# Reshaping a minibinder's interface with a PemK/MazF family toxin

The surface covered by the binder combined a largely nonpolar patch, built around a tryptophan and nearby prolines, with a border of arginines and acidic loop residues. It belonged to a PemK/MazF family toxin from a type II toxin-antitoxin system of Actinomycetota. The 67-residue minibinder met this surface with its first two helices and the loop between them. All structures and binding outcomes described here came from computation, not measurement.

Target sequence: MVARGDIVWADLGAPAGRRPVCVLTRDAAISVLTAVTCAPITRTVRGIRSEVAVGTEEGLPEPCVINCDNLVTVPLGLLDAEPVGRVGAVGRARLDQVLRYALDIVW

Starting binder sequence: PKAFSEKFFDWVMENKSLKKSKGLQKAMMEFNDAKEEGKTNEELDELLQEFIKEFGLEKVLEEFLNS

In silico complex, binder last:
């Protein structure tokens, strides 16, 4: 079972195809849902505030970004069963901050 | 219809050890970026040829052809 912060290959269909995604759905919900919210990972770095840098420390083969402007809901059956890696504690804090920015969430 | 290259990467994802390979992961990311950009099946198959040379995947391709 996947967990929040896991990096897994996902089949996103056309046009995006297969790519790594970062699981965003909270762990408490994953066990009872049939699909989860993910952010796609891409090599295309735009250098904007809605991107989170990831790389070999997170299990990816090269420097990439999590694109938090392009969140997708992925059925669990379209996620590969074995994560290739995960975002560590520092990256998770950064991810949380970037998600608030990308979704315009204010307190 | 699927390109030859698309069938190749579908097959890679069915193999537990191959899908963890750093070279194949790089190739899959580049391939799917090209697909998202709208490359034709011919362009995608040419890109696979380049990946085979660049990442040393000749034995992996041979295994696919024999599967």
């Amino acid at each position: 079972m996947v967990a929040r912060g896991d990096i897994v290959w996902a089949d996103l269909g056309a046009p995006a195809g297969r790519r790594p995604v970062c699981v965003l759905t909270r762990d408490a919900a994953i066990s009872v849902l049939t699909a989860v919210t993910c952010a796609p990972i891409t090599r295309t770095v735009r250098g904007i505030r809605s991107e989170v840098a990831v790389g070999t420390e997170e299990g990816l083969p090269e420097p990439c970004v999590i694109n938090c402007d392009n969140l997708v809901t992925v059925p669990l059956g379209l996620l590969d069963a074995e994560p290739v890696g995960r975002v560590g504690a520092v990256g998770r804090a950064r991810l949380d901050q970037v998600l608030r920015y990308a979704l315009d969430i204010v307190w | 219809p699927k390109a030859f290259s698309e069938k190749f990467f579908d097959w890679v994802m069915e193999n537990k050890s191959l899908k963890k390979s750093k070279g194949l992961q790089k190739a899959m990311m580049e391939f799917n970026d090209a697909k998202e950009e709208g490359k034709t099946n011919e362009e995608l198959d040419e890109l696979l040829q380049e990946f085979i040379k660049e990442f040393g995947l000749e034995k992996v391709l041979e295994e696919f052809l024999n599967s």

Each step made one or more substitutions in the reference, meaning the best binder so far, and was judged against it. Substitutions were carried forward only when a variant became the new reference.

## Helix 2 along the nonpolar patch

The first step was p.Lys22Trp + p.Met29Thr. Binder Lys22 had touched target Pro61 and hydrogen-bonded to the backbone of target Gly59, while binder Met29 lay among target Trp9, Pro20, Arg43, Pro61 and Cys64. Computed binding went down sharply, and the variant could not be placed reliably on the target. A short threonine may have left the methionine's site underfilled, although the bulky tryptophan could also have been responsible.

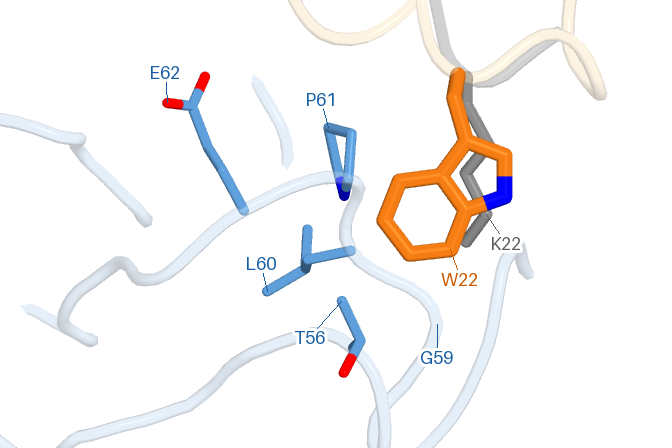
The p.Lys22Trp substitution, overlaid on the earlier pose, with the old side chain in gray, the new one in orange, and target Thr56, Gly59, Leu60, Pro61 and Glu62 in blue. Each close-up shows one of several predicted models, with close polar atoms joined by dashes; the discussion ignores those that don't recur across predictions.

Next, p.Gln25Arg replaced a glutamine that rested against target Trp9 and Pro61. The calculation strongly disfavored it. The arginine reached target Gly59, Pro61 and Val84 but left Trp9, and the binder's loop lost its salt bridges to target Asp80 and Glu82. The longer, charged side chain probably fitted poorly beside the target's indole ring.

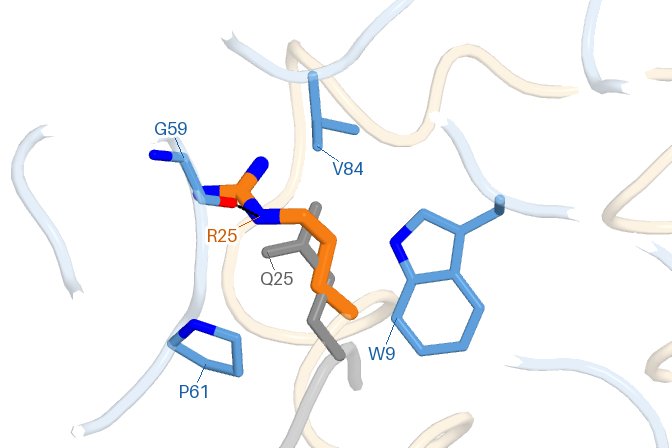
The p.Gln25Arg substitution beside target Trp9, Gly59, Pro61 and Val84.

## The edge around target Arg18 and Arg19

The substitution p.Glu36Pro removed a helix 2 glutamate that touched target Pro15 and Ala16 and formed a salt bridge with target Arg19. Predicted affinity decreased steeply. Proline made no lasting contact with the target. It has neither a charge to pair with arginine nor an amide hydrogen to support a helix, and either lack could have mattered.

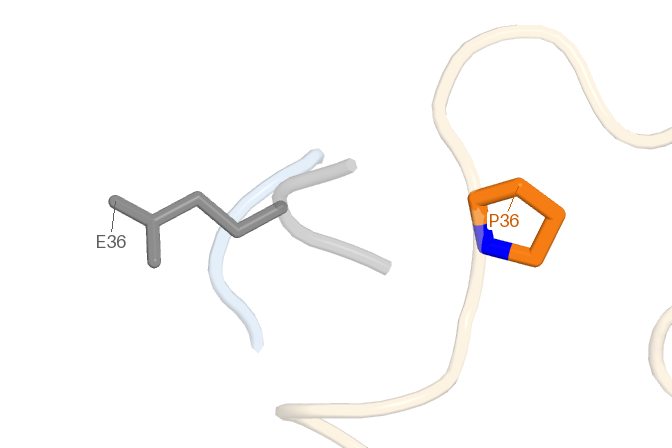
The p.Glu36Pro substitution, with the old binder overlaid on the new pose and no target residue near enough to draw.

One helical turn earlier, p.Asn32Leu changed a residue that lay against target Gly17 and Arg18 and made hydrogen bonds with target Arg18 and Arg19. The variant far outperformed the starting design in silico and became the reference. Leucine leaned on target Arg19, while binder Glu6 gained a salt bridge to target Arg18 and binder Ser17 a hydrogen bond to target Glu82. Arginine has a hydrocarbon stem, and covering it may have been worth more than polar bonds that compete with water.

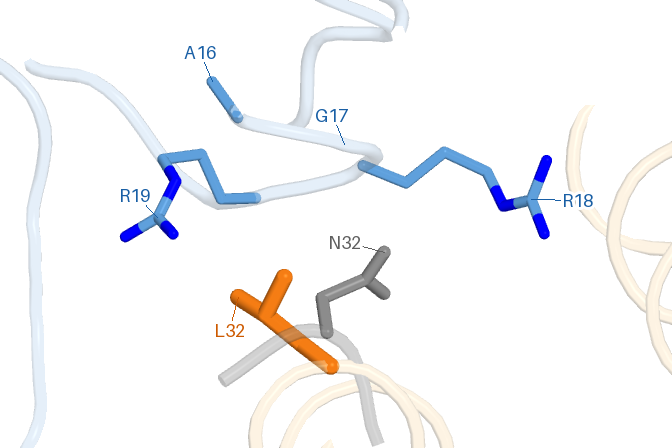
The p.Asn32Leu substitution next to target Ala16, Gly17, Arg18 and Arg19.

With p.Glu36Asp, the side chain paired with target Arg19 was shortened by one carbon. This was predicted to be severely damaging. Aspartate kept the salt bridge, so the local contact did not explain the result. Binder Glu6 and Met28 both lost contact with target Arg18, suggesting that the shorter reach required adjustments elsewhere.

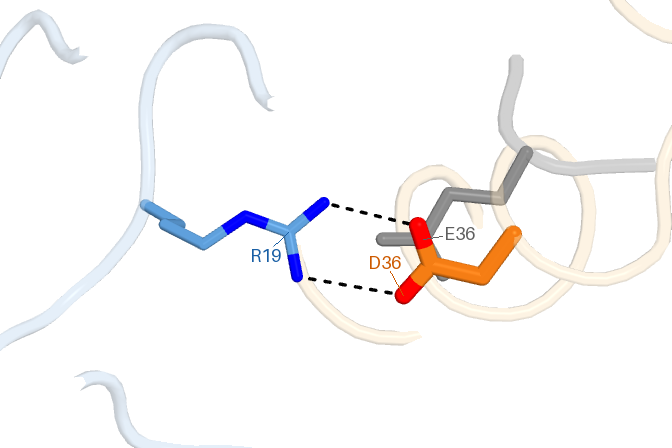
The p.Glu36Asp substitution facing target Arg19.

## Both helices, from target Arg18 to Pro61

In p.Glu6Leu + p.Lys26Asp, the helix 1 glutamate had been paired with target Arg18, and the helix 2 lysine had rested on target Pro61. The variant underperformed by a wide margin in silico, and no dependable binding arrangement emerged. Removal of the salt bridge or a new negative charge near target Glu62 might have contributed, but the two effects could not be separated.

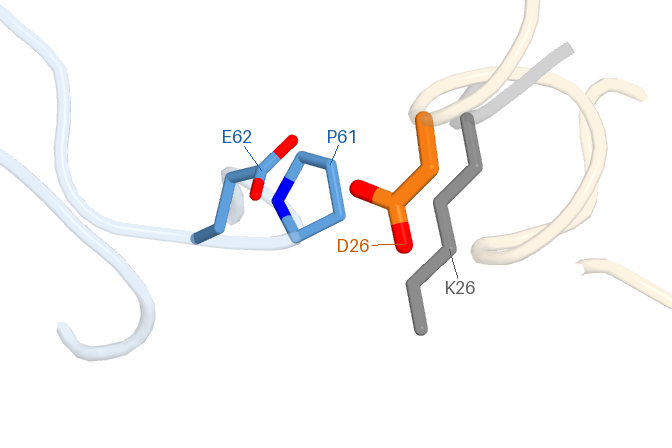
The p.Lys26Asp substitution near target Pro61 and Glu62.

The following step combined p.Lys22Pro + p.Gln25Arg. Binder Lys22 only grazed target Thr56, Leu60 and Pro61, whereas binder Gln25 contacted target Trp9, Pro61 and Val84 and hydrogen-bonded to target Trp9 and the Gly59 backbone. Computed binding fell heavily, leaving the binder's placement uncertain. Arginine at position 25 had already been disfavored alone, so the proline's share of the loss was unknown.

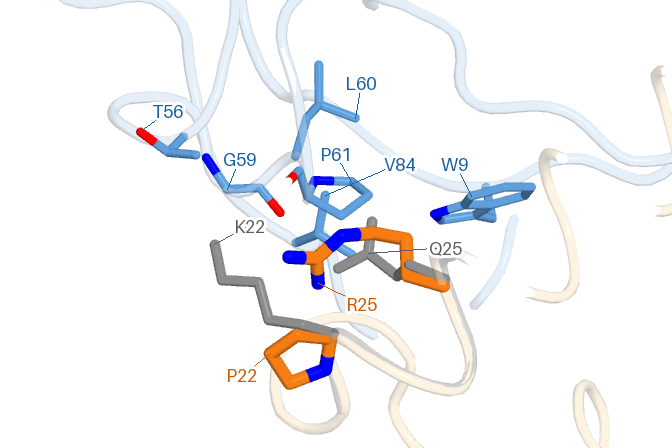
The p.Lys22Pro + p.Gln25Arg variant overlaid on the earlier pose, with target Trp9, Thr56, Gly59, Leu60, Pro61 and Val84.

Then p.Glu6Asp + p.Leu32Tyr altered the glutamate paired with target Arg18 and the leucine lying on target Arg19. Predicted affinity increased, and both substitutions entered the reference. Binder Asp6 had no persistent partner, but binder Tyr32 lay against target Gly17 and Arg18, hydrogen-bonded to that arginine and made a backbone hydrogen bond to target Arg19. Binder Asp33 also gained a salt bridge to target Arg19. Tyrosine plausibly offered both broad packing and polar bonding, though its contribution was not isolated.

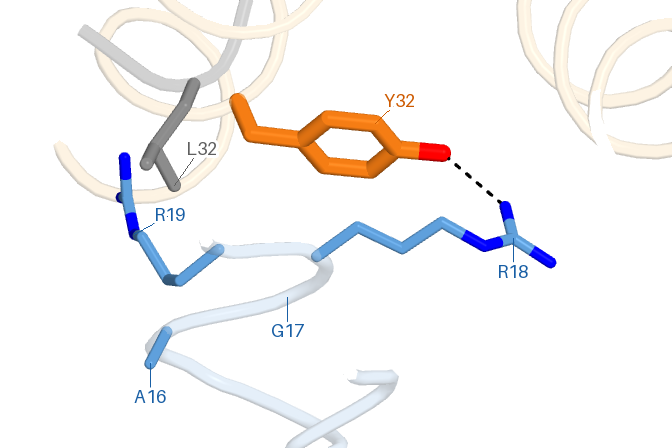
The p.Leu32Tyr substitution alongside target Ala16, Gly17, Arg18 and Arg19.

The pair p.Asp10Gly + p.Lys22Leu replaced a helix 1 aspartate bridged to target Arg18 and a lysine touching target Pro61. The calculation disfavored it. Leucine kept the proline contact, but glycine scarcely reached target Arg18, which now paired with binder Asp6. Loss of the original salt bridge, or glycine's tendency to loosen helices, may have been costly, although the leucine could not be excluded as a cause.

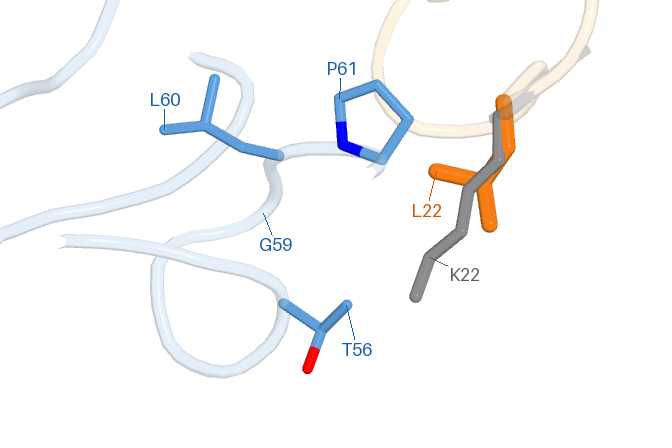
The p.Lys22Leu substitution with target Thr56, Gly59, Leu60 and Pro61.

## The binder's loop and the surroundings of target Arg43

Two lysines changed in p.Lys19Leu + p.Lys26Leu: the first, in the loop, had touched target Glu82 and Val84, and the second target Pro61. Predicted affinity decreased greatly. Binder Leu19 moved onto target Trp9, and binder Leu26 met target Arg43, Pro61 and Glu62. Meanwhile, binder Leu18 lost target Trp9, and binder Ser17 lost its bond to target Glu82. The new packing seemed to come at the expense of the loop's existing fit, and it also set a nonpolar group between charges.

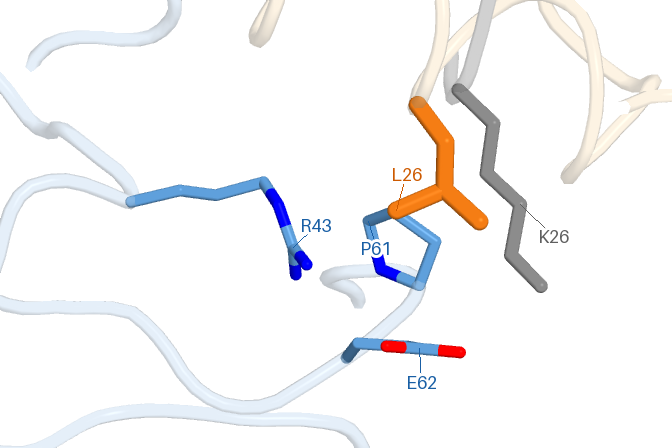
The p.Lys26Leu substitution among target Arg43, Pro61 and Glu62.

With p.Asp10Asn + p.Asp33Asn, two acids became neutral amides. Binder Asp10 had paired with target Arg18, and binder Asp33 with target Arg19 and Arg43. The change was predicted to be tolerated, with no clear gain, and the reference stayed. The asparagines hydrogen-bonded to target Arg18 and Arg19 respectively, which suggested that neutral polar partners could stand in for these charges.

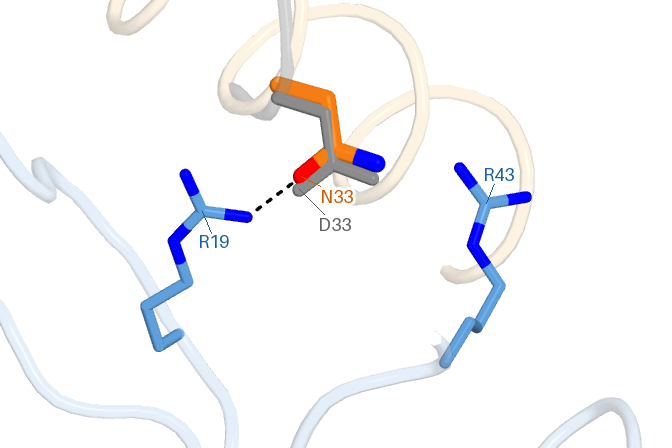
The p.Asp33Asn substitution with target Arg19 and Arg43.

The single substitution p.Met29Trp enlarged the residue seated among target Trp9, Pro20, Arg43, Pro61 and Cys64. Computed binding stayed about level, so it was not adopted at this step. Tryptophan kept those neighbors and added target Ile41, Thr42 and Leu60. The site apparently had room for a large ring, but wider contact did not in itself bring a predicted benefit.

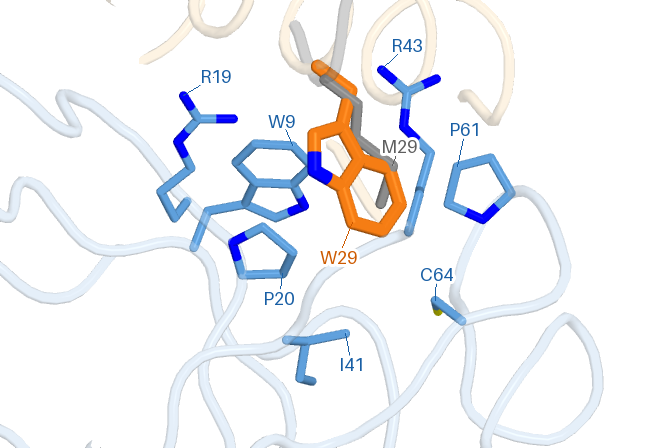
The p.Met29Trp substitution surrounded by target Trp9, Arg19, Pro20, Ile41, Arg43, Pro61 and Cys64.

## The start of helix 2 and the target's Pro61 loop

In p.Gln25Asn + p.Lys26Asp, the glutamine had hydrogen-bonded to target Trp9 and Gly59, and both old residues had touched target Pro61. The variant underperformed in silico. The binder shifted on the surface, its Asn25 still touching target Trp9 but now bonding to target Arg18, while its Asp26 remained on target Pro61. The shorter amide perhaps could not span the glutamine's partners, though the added acid may also have played a part.

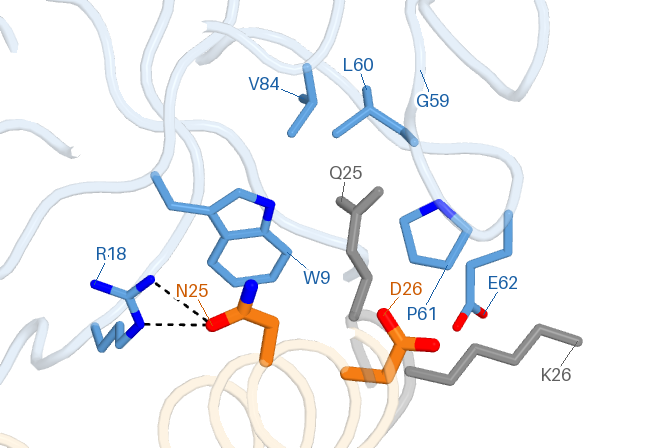
The p.Gln25Asn + p.Lys26Asp pair with target Trp9, Arg18, Gly59, Leu60, Pro61, Glu62 and Val84.

Next came p.Gln25Glu + p.Glu36Asp, affecting the same glutamine and the glutamate that contacted target Pro15, Ala16 and Arg19. It was predicted to be highly damaging, and the modelled complex was too uncertain to interpret. A charged glutamate cannot donate a hydrogen bond to a backbone carbonyl as glutamine can. However, p.Glu36Asp had been very costly alone and might have been enough.

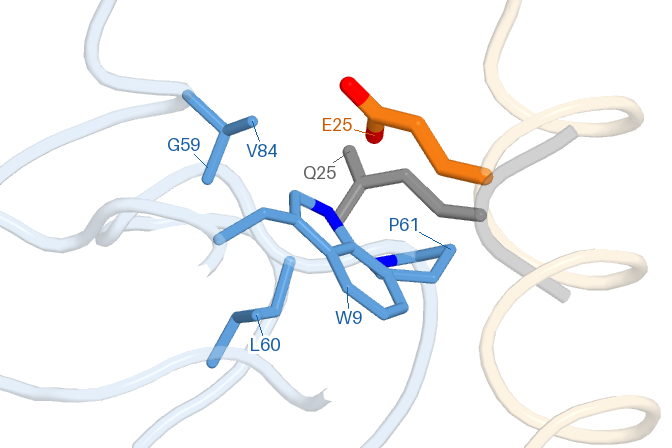
The p.Gln25Glu substitution near target Trp9, Gly59, Leu60, Pro61 and Val84.

The substitution p.Lys22Glu reversed the charge of a residue resting on target Pro61. Predicted affinity was essentially unchanged, and the reference was kept. Glutamate touched the same proline, so the contact probably relied on the side chain's carbon stem more than on its charge.

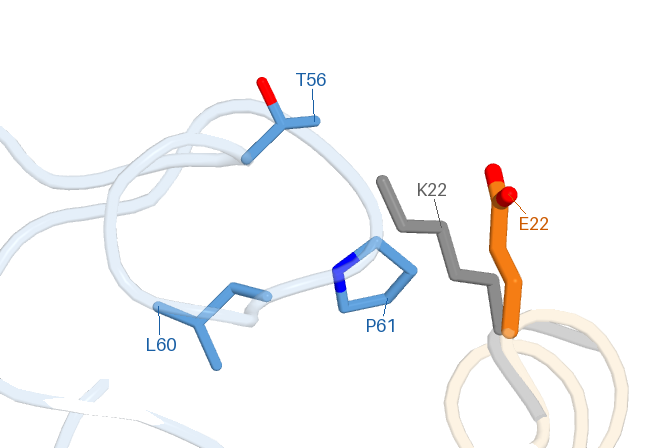
The p.Lys22Glu substitution beside target Thr56, Leu60 and Pro61.

## Target Trp9 and the neighboring arginines

The step p.Met28Tyr + p.Tyr32Lys replaced a helix 2 methionine lying on target Trp9 and Arg18, together with the tyrosine that engaged target Gly17, Arg18 and Arg19. The calculation heavily disfavored the pair and gave no trustworthy placement. Lysine may have been repelled by the arginines, or the new ring at position 28 may have crowded the interface.

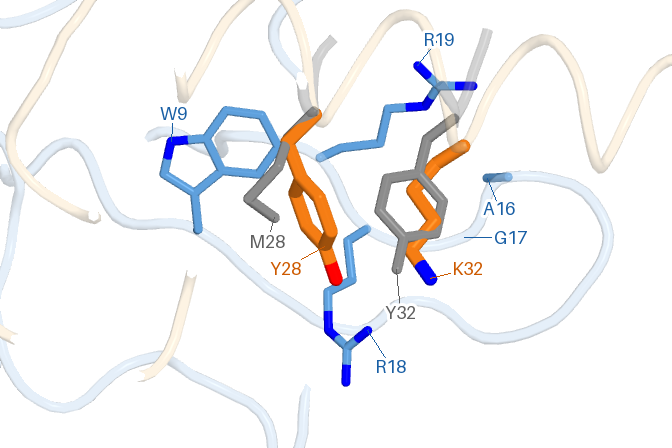
The p.Met28Tyr + p.Tyr32Lys variant overlaid on the earlier pose, with target Trp9, Ala16, Gly17, Arg18 and Arg19.

The substitution p.Glu36Asp was then made alone in the Tyr32-bearing reference, where the glutamate touched target Pro15 and Ala16 and paired with target Arg19. Computed binding went far down. Aspartate stayed against target Pro15 and Ala16 and bonded to the latter's backbone, but the salt bridge was gone. Large losses in two backgrounds suggested that glutamate's length mattered, since the charge was the same.

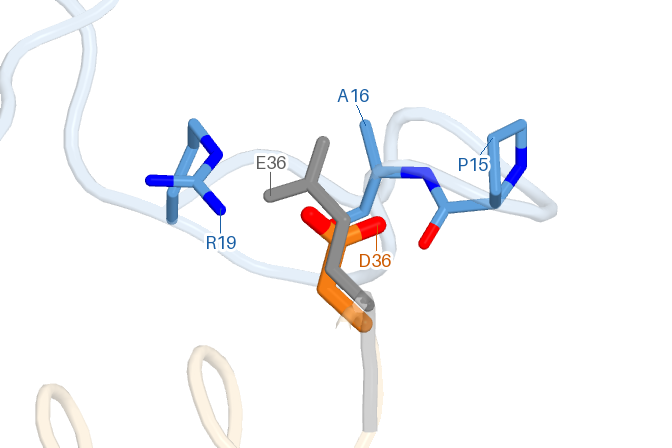
The p.Glu36Asp substitution with target Pro15, Ala16 and Arg19.

In p.Met13Trp + p.Met29Trp, the helix 1 methionine had touched target Arg18 and Asp80, and the helix 2 methionine target Trp9, Pro20, Arg43, Pro61 and Cys64. The combination was predicted to be advantageous and became the reference. Binder Trp13 kept its predecessor's partners and added target Trp9 and Ala10, while binder Trp29 again extended to target Ile41, Thr42 and Leu60. Binder Phe9 gained a backbone hydrogen bond to target Arg18. Because p.Met29Trp alone had been neutral, the gain likely came from the broader packing of binder Trp13, either by itself or in cooperation with Trp29.

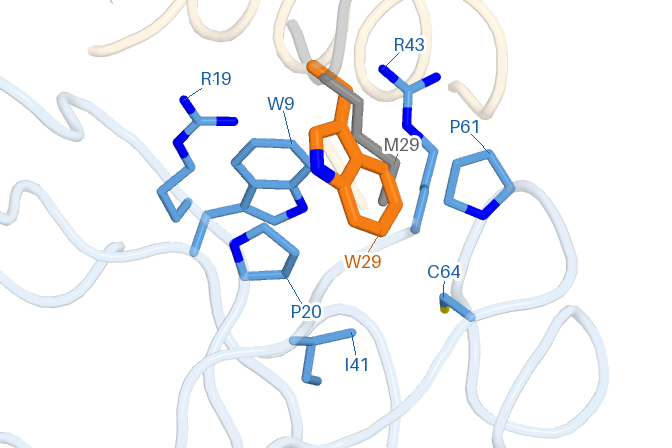
The p.Met29Trp substitution amid target Trp9, Arg19, Pro20, Ile41, Arg43, Pro61 and Cys64.

## The interface as a whole

The best design overall carried p.Glu6Asp + p.Met13Trp + p.Met29Trp + p.Asn32Tyr relative to the start. It far outperformed the starting binder in silico, and its interface was predicted with confidence.

Final binder sequence: PKAFSDKFFDWVWENKSLKKSKGLQKAMWEFYDAKEEGKTNEELDELLQEFIKEFGLEKVLEEFLNS

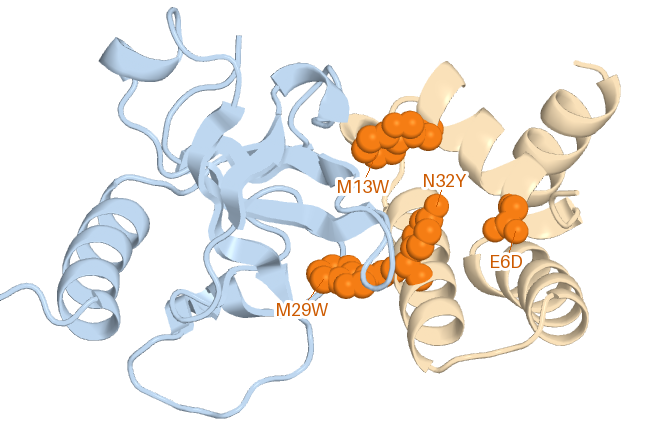
The whole final complex, with the target in pale blue, the binder in pale orange and the side chains that differ from the start as orange spheres.

The predictions favored a binder that covered target Trp9 and the nearby arginines with sizeable nonpolar or aromatic side chains. That meant tryptophan at binder position 13, methionine or tryptophan at 29, and leucine or tyrosine at 32, with tyrosine in the best design. They also favored polar residues of a particular reach: glutamine at 25, linking target Trp9 and Gly59, and glutamate at 36, facing target Arg19. Binder positions 10 and 33 accepted aspartate or asparagine, and position 22 accepted either charge.

The clearest substitutions to avoid, by these predictions, were arginine at binder position 25 and aspartate or proline at 36. Evidence from paired substitutions was less direct, but it argued against glycine at 10, leucines at 19 and 26, asparagine or glutamate at 25, aspartate at 26, threonine at 29, and lysine at 32 beside the target's arginines.